# Mutating a nanobody against a HalOD1 domain

The target is a HalOD1 output domain-containing protein from Salinigranum. The sequence used here may represent just one of its domains.

Target sequence: MADSDRHAVDGEPRQYSRDTTSPCSHAIVSAVATHLDCSPLDLEPLYLRVDPDALDALVDRQTGDTRTLSVSFGFAGCTVDADRHRIHVARDADTTLPDH

The binding site spans several strands, an adjoining loop and part of a helix. The binder is a nanobody (VHH), numbered sequentially along its chain rather than by an antibody scheme.

Starting nanobody: DVQLVESGGGLVQPGGSLRLSCAASGRTFSRYGMGWFRQAPGKEREFVVAINPNGRTYDAVSLEGRFTISRDNAKNTVYLQINSLRPEDTAVYYCASAPRGIIRVVNGPEGYDYWGQGTLVTVSS

Computed backbone of the complex, before any changes:
Amino acid sequence: MADSDRHAVDGEPRQYSRDTTSPCSHAIVSAVATHLDCSPLDLEPLYLRVDPDALDALVDRQTGDTRTLSVSFGFAGCTVDADRHRIHVARDADTTLPDH
Amino acid sequence: DVQLVESGGGLVQPGGSLRLSCAASGRTFSRYGMGWFRQAPGKEREFVVAINPNGRTYDAVSLEGRFTISRDNAKNTVYLQINSLRPEDTAVYYCASAPRGIIRVVNGPEGYDYWGQGTLVTVSS
């Protein structure tokens, strides 16, 4: 029963649309907190994994008319993939990214 | 090093479907972004679909969703499902991989470091 319909406990990835009026870094924290069913304040600080200002500048600025940039990193026990429009979050239950 | 071997190409009829496979060597396949590109005779290599390590997919808008990528990390394999085949889909199809990195260009060849030798798909007219 503990592992029934709780969020991506079985590692199933989810996609979250961005509110583009907020920085990418804020959207990531919100998406991961939603994915883990916790408060954003319960998460480790994002800056331990990436520079939030550099991330925002890279993802949120216009880079070219046809190029798609993807930013991928581990955060709060999840693998995060971000671009201008969407945040994709998958839990690292299988531990596929040994950054630590 | 990563080695990529495509398979599943062949002759198909218009309106048919085909599934291509790309077997990858390497211990950490699940950390690689993977993509499919194609090259028709006389044309530049063009982006078809890609999948990032966490399962996020990207596809070329011009291909109208007829191409779907999936991955099976237990088998170190990515697949390309091609539906509603048309004669203009005739091309050599290449599997490509992007080693682990924070930032990459998903829909351009410059975003990928390793390439297979390709598998030919011919759609009869």

Every structure and binding outcome here comes from computation, not experiment.

At the start, the binder's CDR3 runs alongside target T68 to S72, pairing backbone to backbone. Its CDR2 lies over target T79, D81, D83 and H88. Each step mutates the best design so far, called the template, and is compared with it.

## Step 1: I102V

How does I102V affect the binder compared with the template?

Result: It probably underperforms the template. Binder I102, in CDR3, makes a backbone hydrogen bond with target S72. Valine is only one carbon shorter and could in principle keep that bond, yet the variant has no reliably modelled pose. The contacts do not explain the drop, and the template keeps I102.

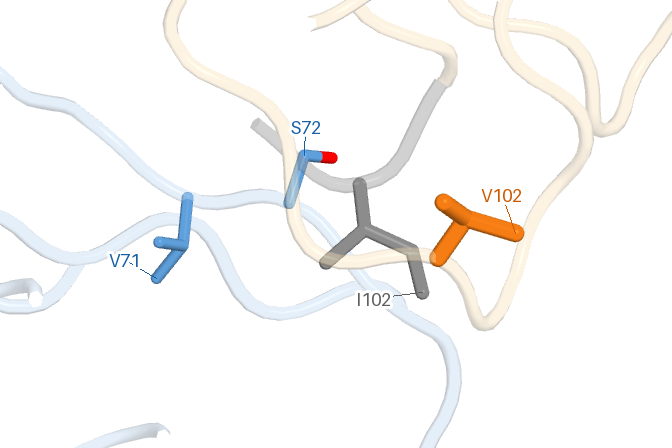
I102V near target V71 and S72, with the old side chain in gray, the new one in orange and target residues in blue. Only one of the repeated predictions is pictured each time, with dashes for its possible hydrogen bonds; a bond that most other predictions lack is treated as absent in the text.

## Step 2: I102L

Could I102L boost binding to the target?

Result: No, predicted binding stays about level. Binder L102 keeps the backbone bond with target S72 and adds hydrophobic contact with V50, V71 and F73. Meanwhile, binder V106 stops resting against target T68. The gain and loss may cancel, and the template is unchanged.

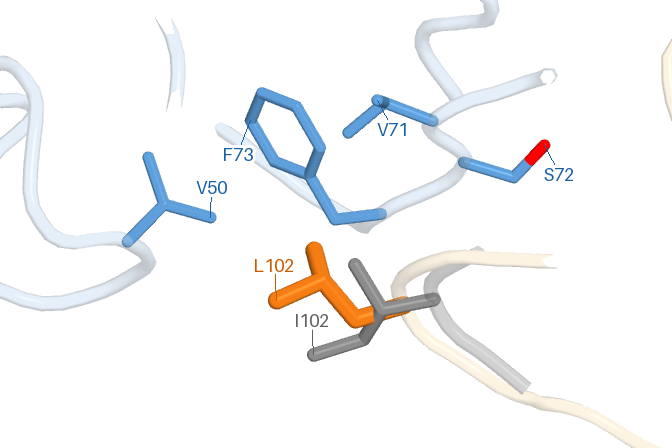
I102L with target V50, V71, S72 and F73.

## Step 3: N52Y

Is the N52Y variant predicted to be the better binder?

Result: No, it is predicted to be worse. Binder N52, in CDR2, hydrogen-bonds to target S70 and D81 and sits close against D81. With tyrosine, the placement of the binder becomes uncertain. A large ring may not fit where the short amide does, so N52 stays in the template.

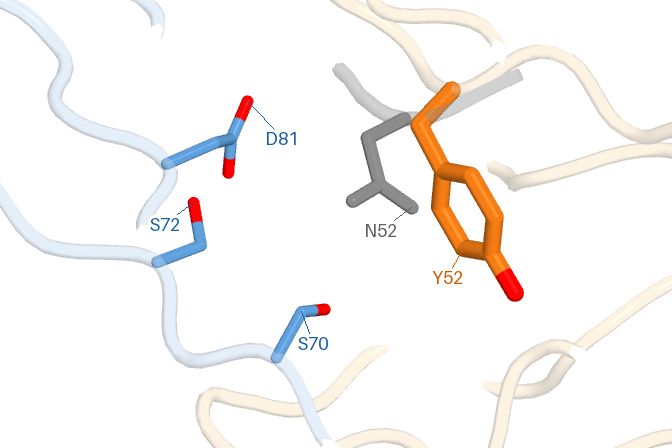
N52Y with target S70, S72 and D81.

## Step 4: N54L/R56Y

Is a colleague right to expect N54L/R56Y to weaken binding?

Result: No, the variant is predicted to bind more strongly. In CDR2, binder N54 hydrogen-bonds to the backbone of target T79 and H88. L54 gives up those bonds but still lies against both residues and also reaches V89.

Binder R56 forms a salt bridge with target D83, but sits near the like charge of R86. Y56 instead hydrogen-bonds to R86 and leans on R86 and H88. Elsewhere, binder Y58 gains a hydrogen bond to target D83, and binder E110 loses its salt bridge with target R67.

Hydrophobic packing and relief of charge repulsion could both help, but the two effects cannot be separated here. N54L/R56Y becomes the template.

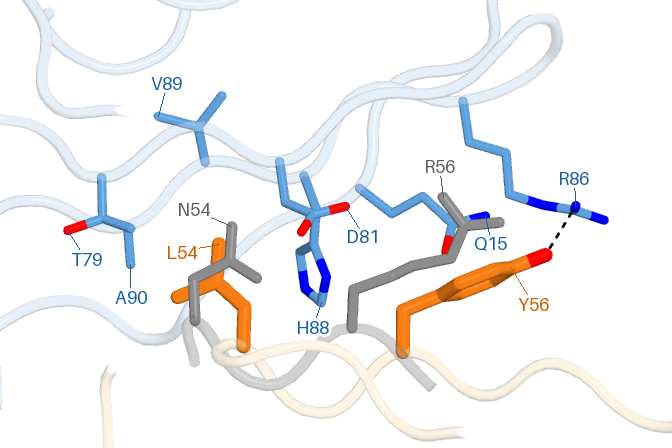
N54L/R56Y with target T79, D81, R86, H88 and V89.

## Step 5: V106Q

How does V106Q compare with the template?

Result: It probably falls short. Binder V106, in CDR3, pairs its backbone with target T68 and rests against that residue. Q106 keeps both contacts and adds a hydrogen bond to target S70, but binder I103 loses touch with target V71. Valine favors an extended strand, so glutamine may hold this stretch less well despite the extra bond. V106 is retained.

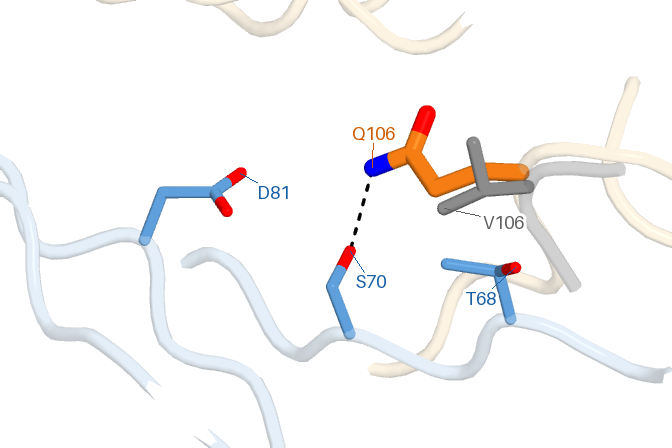
V106Q with target T68, S70 and D81.

## Step 6: R104E

Could R104E raise affinity for the target?

Result: No, predicted binding falls sharply. In this template, binder R104 in CDR3 makes a backbone bond with target S70 and a salt bridge with D81. The glutamate variant yields no dependable pose. Reversing the charge beside D81 probably turns attraction into repulsion, and the template keeps R104.

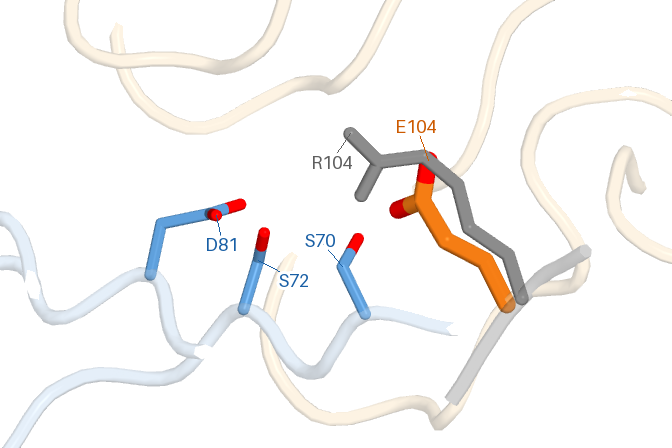
R104E with target S70, S72 and D81.

## Step 7: S30L/L54G

Is S30L/L54G predicted to be the better binder?

Result: No, it is predicted to be comparable. Binder position 30, in CDR1, has no lasting target contact as serine or leucine. G54 loses the leucine's packing against target T79, H88 and V89, but its backbone hydrogen-bonds to D81 and H88.

Its neighbors adjust too: binder G55 bonds to target D81, binder P53 meets target S72, and binder N52 trades its bond to target D81 for one to S70. Glycine's flexibility may let backbone bonds make up for lost packing. Neither mutation is carried forward.

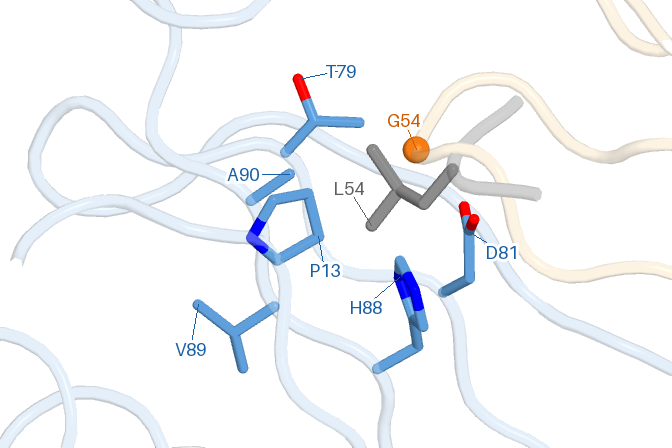
L54G with target T79, D81, H88 and V89.

## Step 8: R100F/R104E

Is a colleague right to expect R100F/R104E to weaken binding?

Result: Yes, predicted binding is far weaker. Binder R100, in CDR3, has no persistent target contact in this template, while R104 engages target S70 and D81. The variant cannot be placed with confidence. R104E alone causes a large drop in step 6, so it could account for this one. R100F offers no evident rescue, and the template stands.

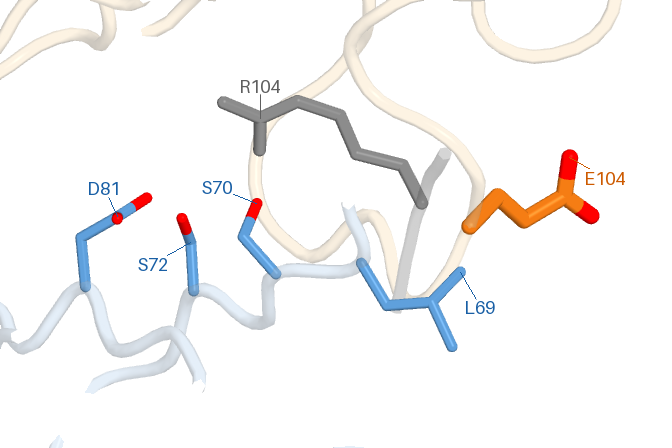
R104E with target L69, S70, S72 and D81.

## Step 9: N107L

How does N107L affect the binder relative to the template?

Result: It probably performs far worse. Binder N107, in CDR3, hydrogen-bonds to the backbone of target T66 and T68 and to the T68 side chain, while lying against R67 and T68. Leucine is similar in size but has no polar group for those bonds, and no trustworthy pose emerges. N107 stays.

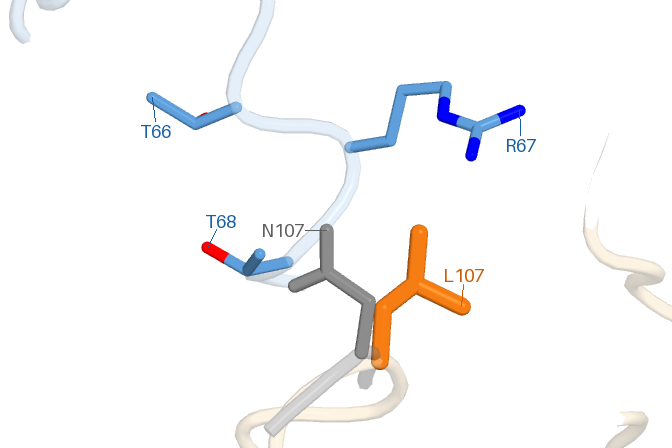
N107L with target T66, R67 and T68.

## Step 10: N107I

Could N107I strengthen binding?

Result: No, it likely reduces binding greatly in the model. Isoleucine also removes the amide that links binder N107 to target T66 and T68, and the pose is again uncertain. Two differently shaped hydrophobic side chains give the same outcome, suggesting that this target loop needs a hydrogen-bonding partner. The template is unchanged.

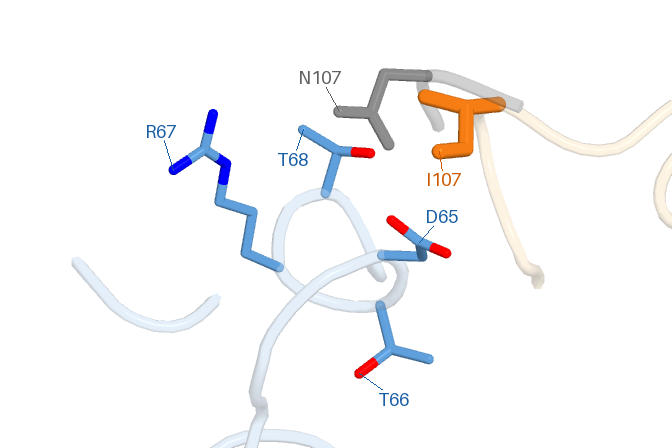
N107I with target T66, R67 and T68.

## Step 11: I102A

Is the I102A variant predicted to be the better binder?

Result: Yes, it is predicted to be better. In this template, binder I102 touches target V50 and pairs its backbone with S72. A102 only grazes target S70 and V71, but its neighbors do more. Binder G101 takes over the backbone pairing with target S72, binder R100 rests against S72, and binder I103 reaches target L55. Binder N107 loses its bond to the target T68 side chain.

Alanine may let the loop settle differently. Size alone cannot be the explanation, since valine fares worse and leucine about the same as isoleucine on the earlier template. I102A joins the template.

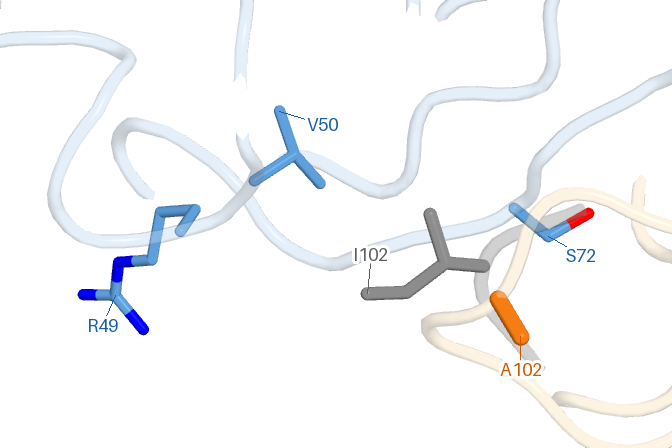
I102A with target R49, V50 and S72.

## Step 12: R31L/L54N

Is a colleague right to expect R31L/L54N to weaken binding?

Result: Yes, the predicted loss is large. Binder R31, in CDR1, has no stable target contact here, whereas L31 touches target T95. Binder L54 nestles against target P13, T79, H88, V89 and A90, but N54 only brushes T79, H88 and A90. Binder I103 and V106 also lose their packing against target V59 and T68, respectively.

Asparagine seems to supply neither leucine's packing nor the backbone bonds seen with glycine, although R31L may share responsibility. Neither mutation is kept.

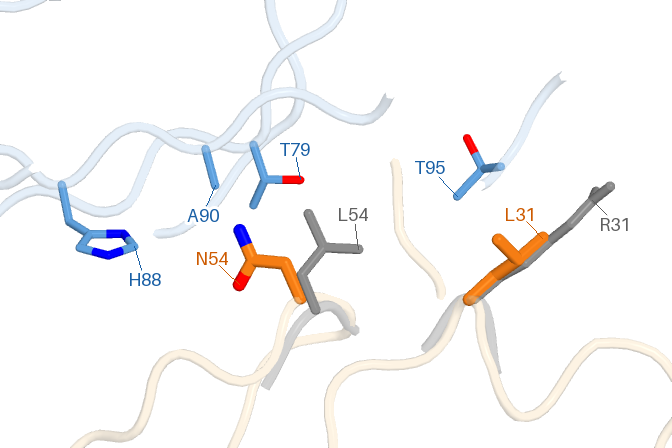
R31L/L54N with target T79, H88, A90 and T95, showing the old binder laid onto the new pose.

## Step 13: R31A

How does R31A compare with the template?

Result: It probably matches the template. Neither arginine nor alanine at binder position 31 holds a consistent contact with the target. Losing the arginine seems harmless, which points toward L54N in step 12, though leucine at 31 is untested alone. The template keeps R31.

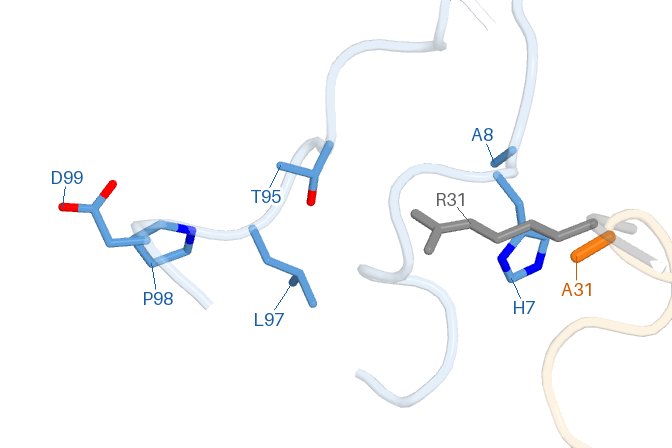
R31A with target T95, L97, P98 and D99.

## Step 14: Y58P/I103P

Could Y58P/I103P boost binding?

Result: No, predicted binding drops steeply. Binder Y58, in CDR2, lies against target T68 and hydrogen-bonds to D83, while P58 scarcely reaches S70. Binder I103, in CDR3, fits among target A54, L55, L58, V59 and V71, while P103 contacts V50 and F73 instead.

The whole pose shifts. Binder L54 leaves target H88 and V89, binder Y56 meets target D81, and binder R100 swaps target S72 for D92 and T95. Proline restricts the backbone and lacks an amide hydrogen, so either mutation could distort the binder as well as remove contacts. The template stays as it is.

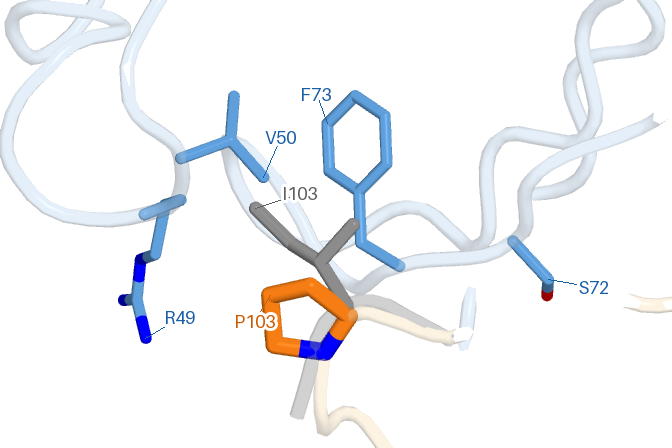
I103P with target R49, V50, S72 and F73, showing the old binder laid onto the new pose.

## Step 15: N52S

Is the N52S variant predicted to be the better binder?

Result: Yes, it is predicted to improve on the template. Binder N52 here hydrogen-bonds to target D81 and H88, and S52 keeps only the D81 bond. Binder L54 now also lies against D81 and bonds to it through its backbone. Binder Y58 takes over from Y56 in hydrogen-bonding to target R86.

The smaller side chain may let CDR2 sit closer to the target, which would also fit the poorer result with tyrosine. N52S joins the template.

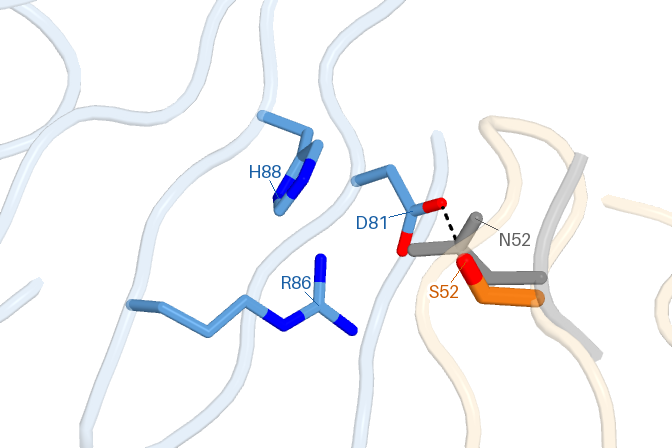
N52S with target D81, R86 and H88.

## Step 16: L54F

Is a colleague right to expect L54F to weaken binding?

Result: Yes, predicted binding is much weaker. Like L54, binder F54 touches target P13, T79, D81, H88 and A90, but it loses V89 and the backbone bond to D81. Binder S52 also loses its bond to D81, and binder Y58 stops packing against target D83. The rigid ring may push CDR2 out of position, so L54 is retained.

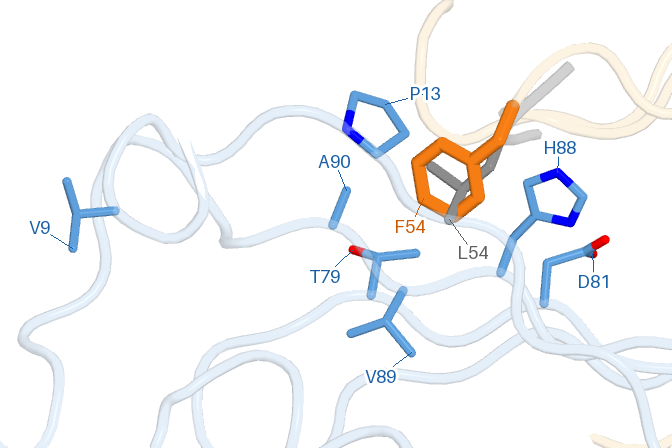
L54F with target P13, T79, D81, H88, V89 and A90.

## The best design

The best design comes from step 15 and carries N52S/N54L/R56Y/I102A. It is predicted to bind far better than the starting nanobody, with moderate confidence in the modelled interface.

Final nanobody: DVQLVESGGGLVQPGGSLRLSCAASGRTFSRYGMGWFRQAPGKEREFVVAISPLGYTYDAVSLEGRFTISRDNAKNTVYLQINSLRPEDTAVYYCASAPRGAIRVVNGPEGYDYWGQGTLVTVSS

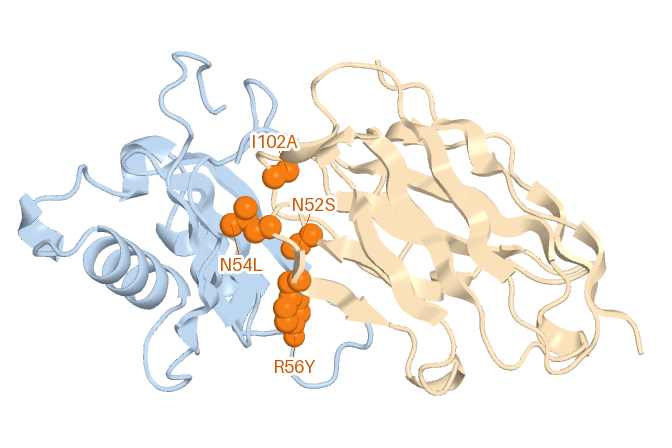
The final complex, with the target in pale blue, the binder in pale orange and the side chains that differ from the start as orange spheres.

## What this target wants from a binder

The predictions favor a CDR3 that pairs its backbone with target S72, S70 and T68 through binder G101, R104 and V106. Alanine is the preferred residue tried at binder 102, and valine beats glutamine at 106. Binder I103 supplies a hydrophobic side chain for target L55, L58, L69 and V71, while binder N107 supplies an amide for the backbone of target T66 and T68.

In CDR2, they favor a small polar residue at 52 to bond with target D81. Leucine at binder 54 suits the patch around target T79, H88 and V89, although glycine is comparable in one paired change. Tyrosines at binder 56 and 58 cover target D83, R86 and H88, though neither is tested alone. The side chains at CDR1 positions 30 and 31 appear to matter less.

The predictions disfavor aromatic rings at binder 52 and 54, valine at 102, a negative charge at 104, hydrophobic replacements at 107, and the proline pair at 58 and 103.